Shaping a minibinder against a nuclear transport factor 2 family protein

A phenylalanine set between two prolines marked the site. It lay in a loop of our target, a nuclear transport factor 2 family protein from Alphaproteobacteria, with helices forming much of the surface around it. All structures and outcomes here were computed, and none was tested by experiment.

The target sequence was: MTAKTPAGRLVTAFGDVAAMSALYAPDIEWSLPASLPFPRPMKGYDAVVAFNVAVWTENYYPDCSVTILDELGDEVASAVRFIYRARFKATGALYENEYTLFARGSAAGIAQVFEAMDSVAIIDQMGGGKVGDTFQKFLAAARPS

The starting binder, 63 residues long, was: KLTKEEMDEKIEEFRKKARKSVRKELEKQGDDDDDDEFELEVKGITAFLTLFYKIRLIYEYYN

This is the structural model for those sequences.
Amino acid sequence: MTAKTPAGRLVTAFGDVAAMSALYAPDIEWSLPASLPFPRPMKGYDAVVAFNVAVWTENYYPDCSVTILDELGDEVASAVRFIYRARFKATGALYENEYTLFARGSAAGIAQVFEAMDSVAIIDQMGGGKVGDTFQKFLAAARPS
Amino acid sequence: KLTKEEMDEKIEEFRKKARKSVRKELEKQGDDDDDDEFELEVKGITAFLTLFYKIRLIYEYYN
Repeated sequence: MTAKTPAGRLVTAFGDVAAMSALYAPDIEWSLPASLPFPRPMKGYDAVVAFNVAVWTENYYPDCSVTILDELGDEVASAVRFIYRARFKATGALYENEYTLFARGSAAGIAQVFEAMDSVAIIDQMGGGKVGDTFQKFLAAARPS
Repeated sequence: KLTKEEMDEKIEEFRKKARKSVRKELEKQGDDDDDDEFELEVKGITAFLTLFYKIRLIYEYYN
């Protein structure tokens, strides 16, 4: 899909921090799910860009991809559901996860980002596992032998 | 409050401690500690924990 909204343009730029940061208002805020040990929100252009570098430059190889599954809204408020695929720099292992991202626009650019994802998929794939492995291990352990 | 140099030192100190803790925890769960699969799992989990800690320090550096 071709991106039609600020949310879609942002996720399409993932992996290219210069392209991502070009979309931001100076007072941008970025929030991740409450279960993660991050401030809610990460506030300010410099802090958000540094966070983007830690994730997209330091954690992943640059050959990532985004597949947009749904894109809704307009320049003021938009949301995208997408699949993110990348390789971890630490292990070389493939990572694939489903995300939802909301963006609030302003005259100066994207002012707020709310990002959510499948946290089980993160836990499963930290060490190179597959989506659902953790639940499958629990199911196997509970079955009569 | 932290300088960049102090932040980098804290990140590396955290990474080393996290690596030791992850290895110890995986060994307790009966995972094989021979060879490449085990070491990749240790590396992967350590990298994620270190990323989470780094992002927290970035917040403190800029706020």

That phenylalanine was target F38. The binder's second helix lay against it, running from target T91 and M126 at one end to D46 and A47 at the other. Each design was made from, and compared with, the best one so far, which I will call the reference.

For the E41S variant, the predicted binding affinity declined. Binder E41, in the second helix, had only grazed target G127, yet with serine the binder could not be placed reliably. So light a contact did not explain the loss.

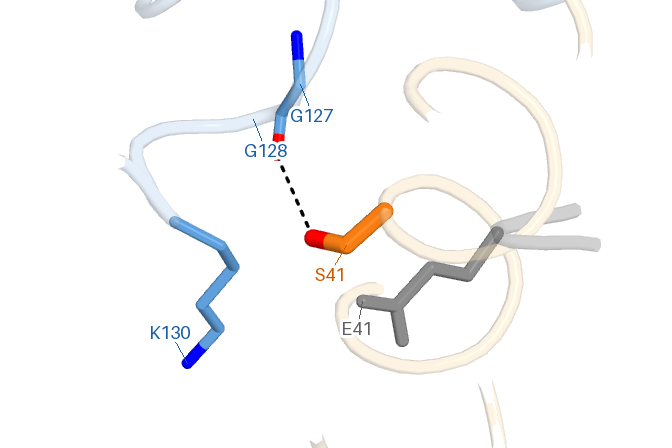
E41S near target G127, G128 and K130, with the old side chain gray, the new one orange and target residues blue. The close-ups each come from a single predicted structure, whose polar contacts are dashed; the text counts only contacts that most of the models share.

Our model estimated that S21A+F52I boosted binding, and this became the reference. Binder position 21, in the first helix, had no steady target contact before or after. I52 rested on target P37 and F38, as the phenylalanine had, and binder I45 picked up target G127. Alanine may have steadied its helix, or isoleucine may have fitted the loop better.

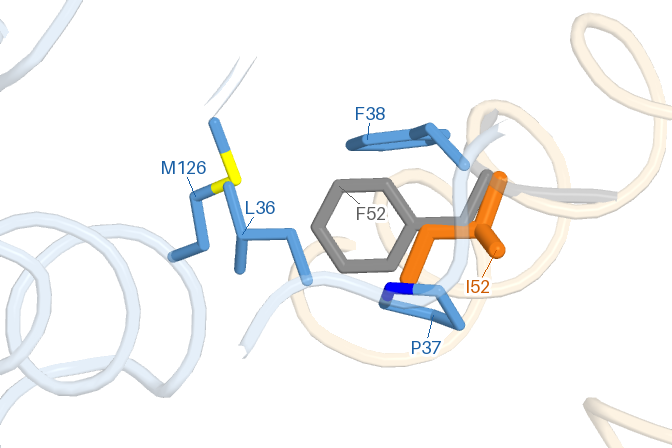
F52I beside target L36, P37, F38 and M126.

After K54L+R56D, the binder was predicted to hold on far more loosely than the reference. Binder K54 had formed a salt bridge with target E58, and R56 a hydrogen bond to the backbone of target P37. Neither new side chain could supply its predecessor's bond, which may be why no convincing complex emerged.

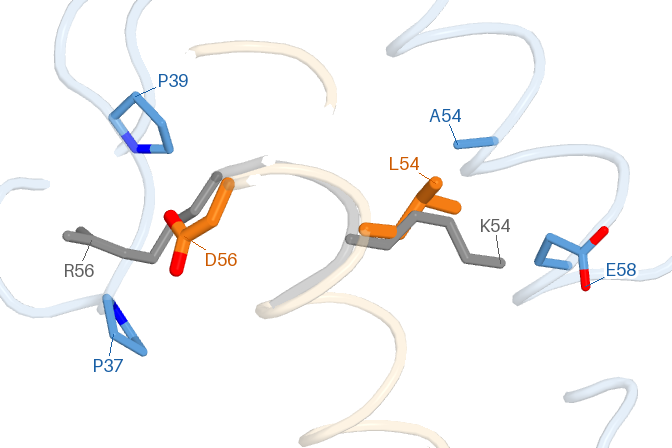
K54L+R56D with target P37, P39, A54 and E58.

For Y62N, the computed affinity fell sharply. Binder Y62, at the end of the second helix, had lain against target D46, A47 and A50. A small, polar asparagine probably could not cover that surface, and the binder's position became uncertain.

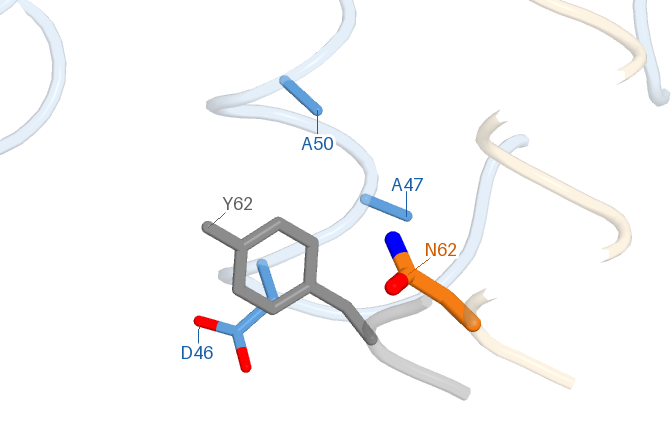
Y62N facing target D46, A47 and A50.

The model estimated that Y62V also greatly diminished binding, again with no reliable placement. Valine is hydrophobic but short, so the two replacements together suggested that this patch needed the reach and broad face of the ring.

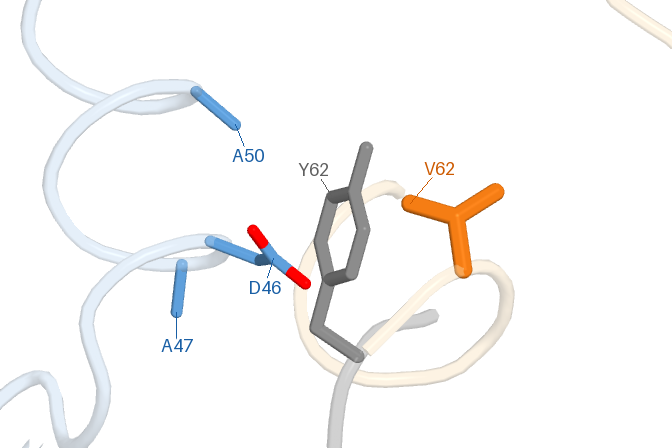
Y62V facing target D46, A47 and A50.

After G44V, the expected hold on the target was looser than the reference's. Binder G44 had just brushed target T91 and M126, and with valine no clear binding arrangement was found. Perhaps the second helix passed too close there to admit a bulky side chain.

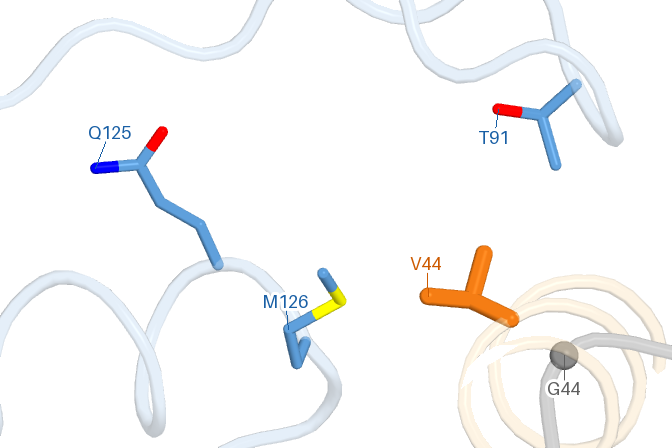
G44V near target T91, Q125 and M126.

For I55M+Y62K, the predicted affinity dropped steeply. Binder I55 had nestled against target F38 and F51, and Y62 against the patch around target A47; the variant had no dependable fit. Since replacing Y62 alone had been so costly, I could not judge the methionine.

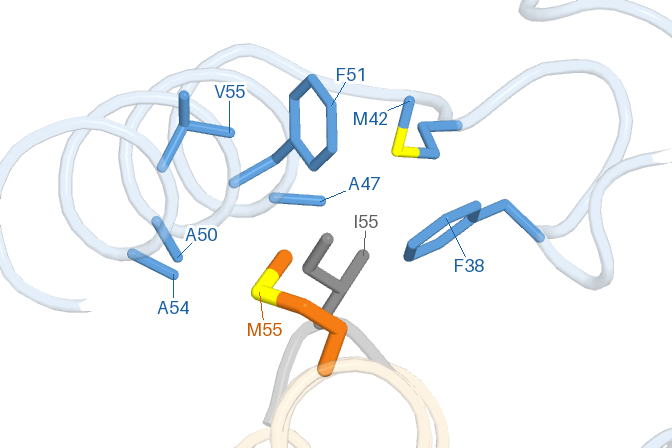
I55M among target F38, M42, F51 and their neighbors.

By the model's estimate, I52K+R56K severely diminished binding, leaving the complex ill defined. Binder I52 had leaned on target P37 and F38, where a charge would probably be unwelcome. The shorter lysine at 56 might also have missed arginine's hydrogen bond to the target backbone.

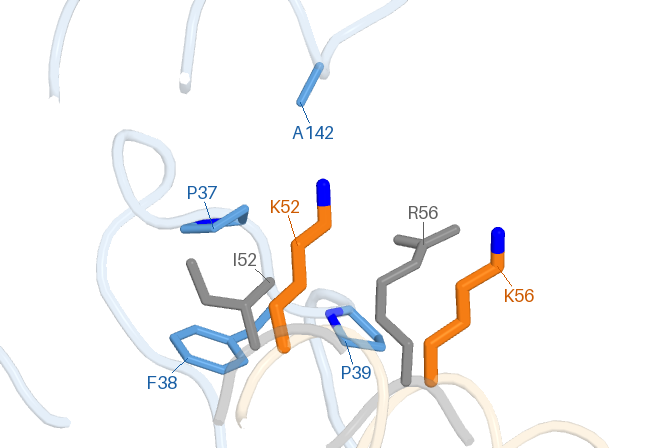
I52K+R56K beside target P37, F38, P39 and A142.

After Q29E+Y59M, the binder was predicted to hold on far more tightly, and this became the reference. Binder M59 kept the tyrosine's contacts with target P39 and M42 and added A47, which binder I58 gave up. In the first helix, Q29 had made no steady contact, while E29 just reached target K130. A flexible methionine and a favorable charge could each have helped.

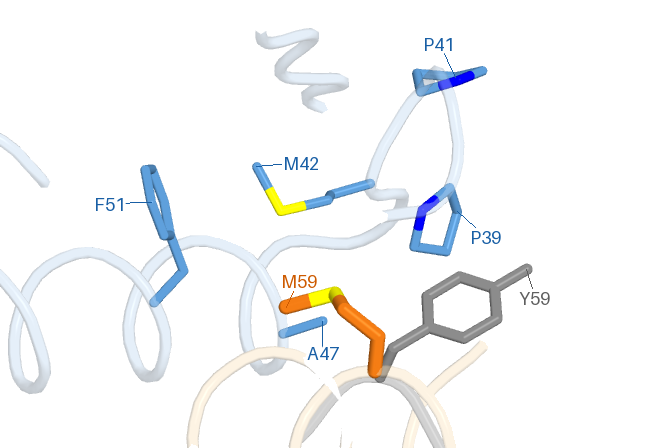
Y59M with target P39, P41, M42, A47 and F51.

For I52F+M59Y, the modelled affinity declined greatly. The restored rings still met the target, F52 at P37 and F38 and Y59 at P39 and M42, but position 59 lost target A47. The binder shifted, parting its E41 from target K130 and its I45 from target G127. This suggested that at least one ring fitted poorly, without showing which.

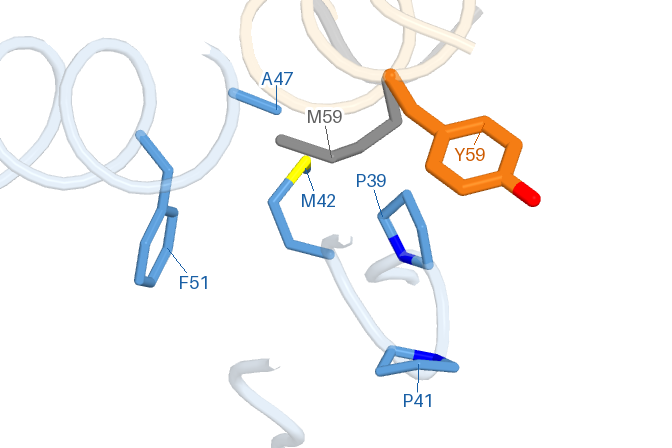
M59Y with target P39, P41, M42, A47 and F51.

Our model estimated that R56V boosted binding, and it was carried forward as the reference. By this stage binder R56 only skimmed target P37 and F38. Valine settled against both, and against target A142 and P144 too. A compact hydrophobic group apparently suited this nonpolar corner better than a long, charged one.

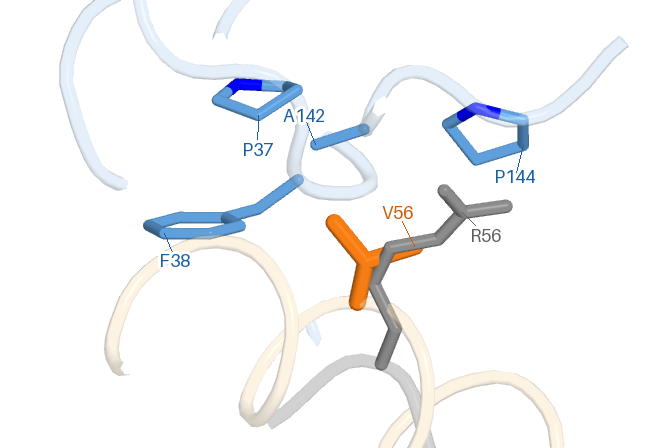
R56V among target P37, F38, A142 and P144.

After F14I, the predicted grip was looser than the reference's. Binder F14 had rested on target F138, whereas isoleucine found no steady partner. The binder moved, and its K17, A18 and A21 also left F138, so the ring probably helped seat the first helix.

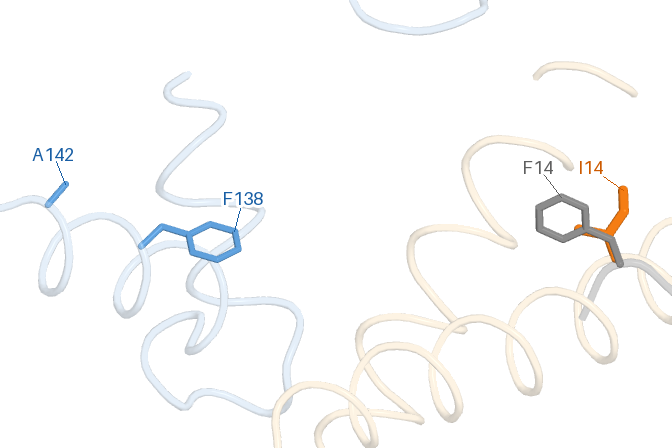
F14I near target F138 and A142.

For I45G+E60D, the computed affinity fell a long way, and no trustworthy placement remained. Binder I45 had packed against target G127 and V131, while E60 had scarcely met target P144. Glycine removes packing and tends to weaken helices, making it the likelier cause, though it was not tested alone.

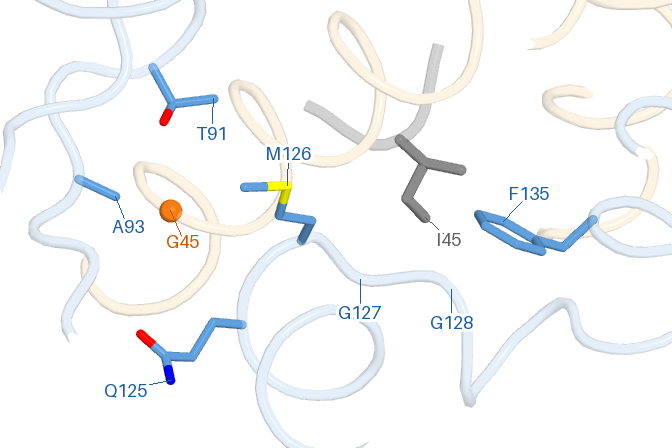
I45G, laid onto the earlier design's pose, near target M126, G127, G128 and F135.

The model estimated that A18W+V56W greatly diminished binding. Binder A18 had touched target F138, but W18 made no steady contact, and W56 kept only target F38 of valine's partners. The binder shifted: its K54 gained target A54, while its F14, K17 and A21 came off F138. Either tryptophan may have been too large.

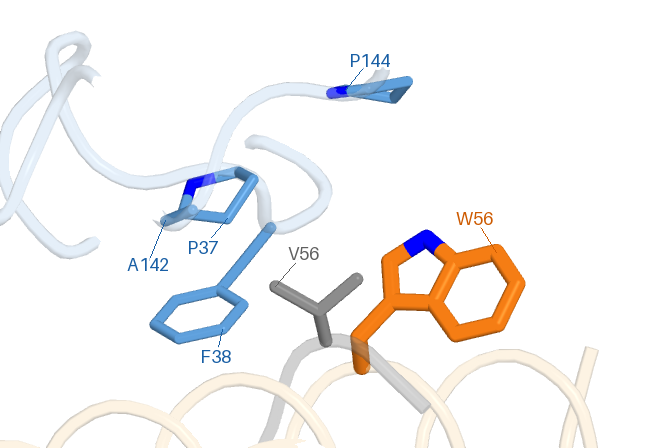
V56W among target P37, F38, A142 and P144.

After I55T, the binder was expected to hold on more loosely than the reference. Threonine kept target F38 and F51 and added P39 and M42. As the binder moved, its E41 gained target G127 and its F48 gained target L36 and F38, but its F14, K17 and A18 lost target F138. The new contacts apparently did not offset that loss, or the cost of a hydroxyl in nonpolar surroundings.

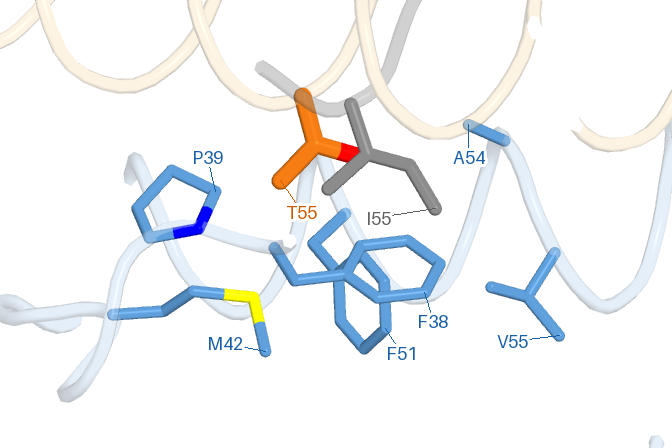
I55T with target F38, P39, M42 and F51.

For I45Y+V56W, the predicted affinity declined. Binder Y45 kept target G127 and V131 and added M126, while W56 again held only target F38. Binder K17 and L49 lost target F138, and binder I52 lost target L139. Crowding at 56 could explain this, leaving the tyrosine's own effect unknown.

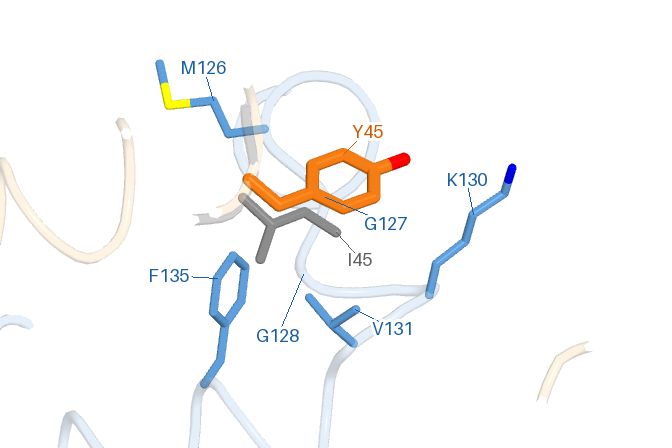
I45Y beside target M126, G127, V131 and F135.

Our model estimated that A21I+E25L diminished binding. Binder A21 had sat on target F138 and binder E25 on target V131; neither replacement kept a steady contact. Binder E41 gained target G127, but binder F14, K17 and A18 left F138. Making the first helix more hydrophobic in this way seemed to spoil its fit.

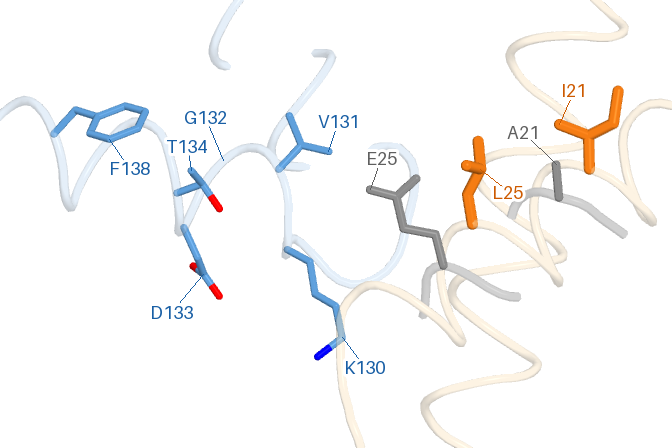
A21I+E25L near target K130, V131, T134 and F138.

After G44F, the predicted hold was far looser than the reference's, with no credible docking arrangement. The ring went where binder G44 had lightly touched target T91 and M126. As with valine, lack of room was the likely reason.

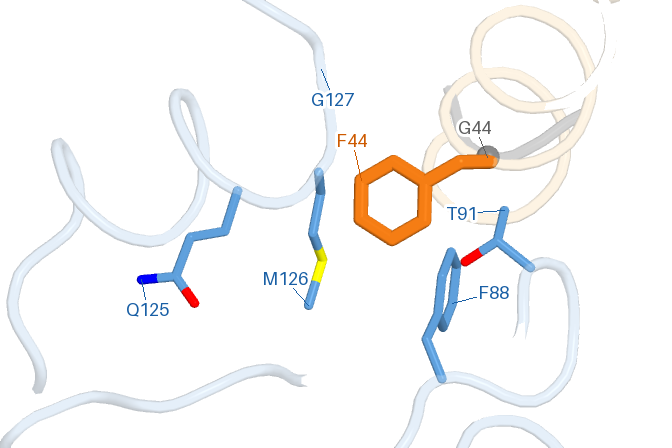
G44F, laid onto the earlier design's pose, near target F88, T91 and M126.

For A18W alone, the computed affinity declined. Tryptophan lay against target F138, as alanine had, but neighboring binder K17 lost its contact there. A small side chain probably let the first helix sit closer.

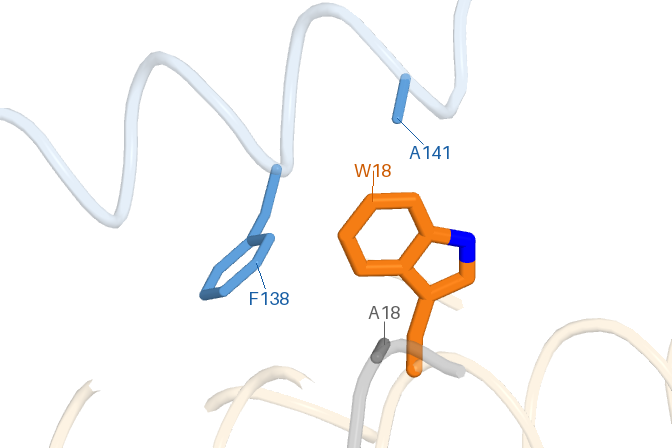
A18W beside target F138 and A141.

The best design overall therefore carried S21A+Q29E+F52I+R56V+Y59M. It was predicted to bind far better than the starting design, with a confidently modelled interface.

Its sequence was: KLTKEEMDEKIEEFRKKARKAVRKELEKEGDDDDDDEFELEVKGITAFLTLIYKIVLIMEYYN

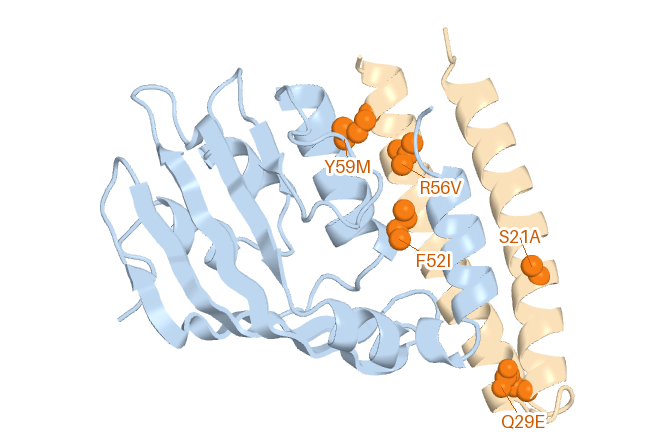
The whole final complex, with the target pale blue, the binder pale orange and side chains that differ from the start as orange spheres.

So what did this target want? Around its F38 loop, the predictions favored nonpolar, nonaromatic side chains on the binder's second helix: I52, I55, V56 and M59, although 52 and 59 were never changed alone. They favored tyrosine at binder 62 and glycine at 44. Binder I45, F48 and L49 covered the target surface from I122 to F138, while salt bridges joined binder K54 to target E58, and binder D31 and E41 to target K130. On the first helix, the preferred arrangement was an aromatic F14 with small A18 and A21, all against target F138.

The predictions argued against bulk at binder 18 and 44, a polar side chain at 55, serine at 41, and giving up the rings at 14 or 62. Less certainly, because the mutations came in pairs, they also disfavored lysine at 52, glycine at 45 and tryptophan at 56.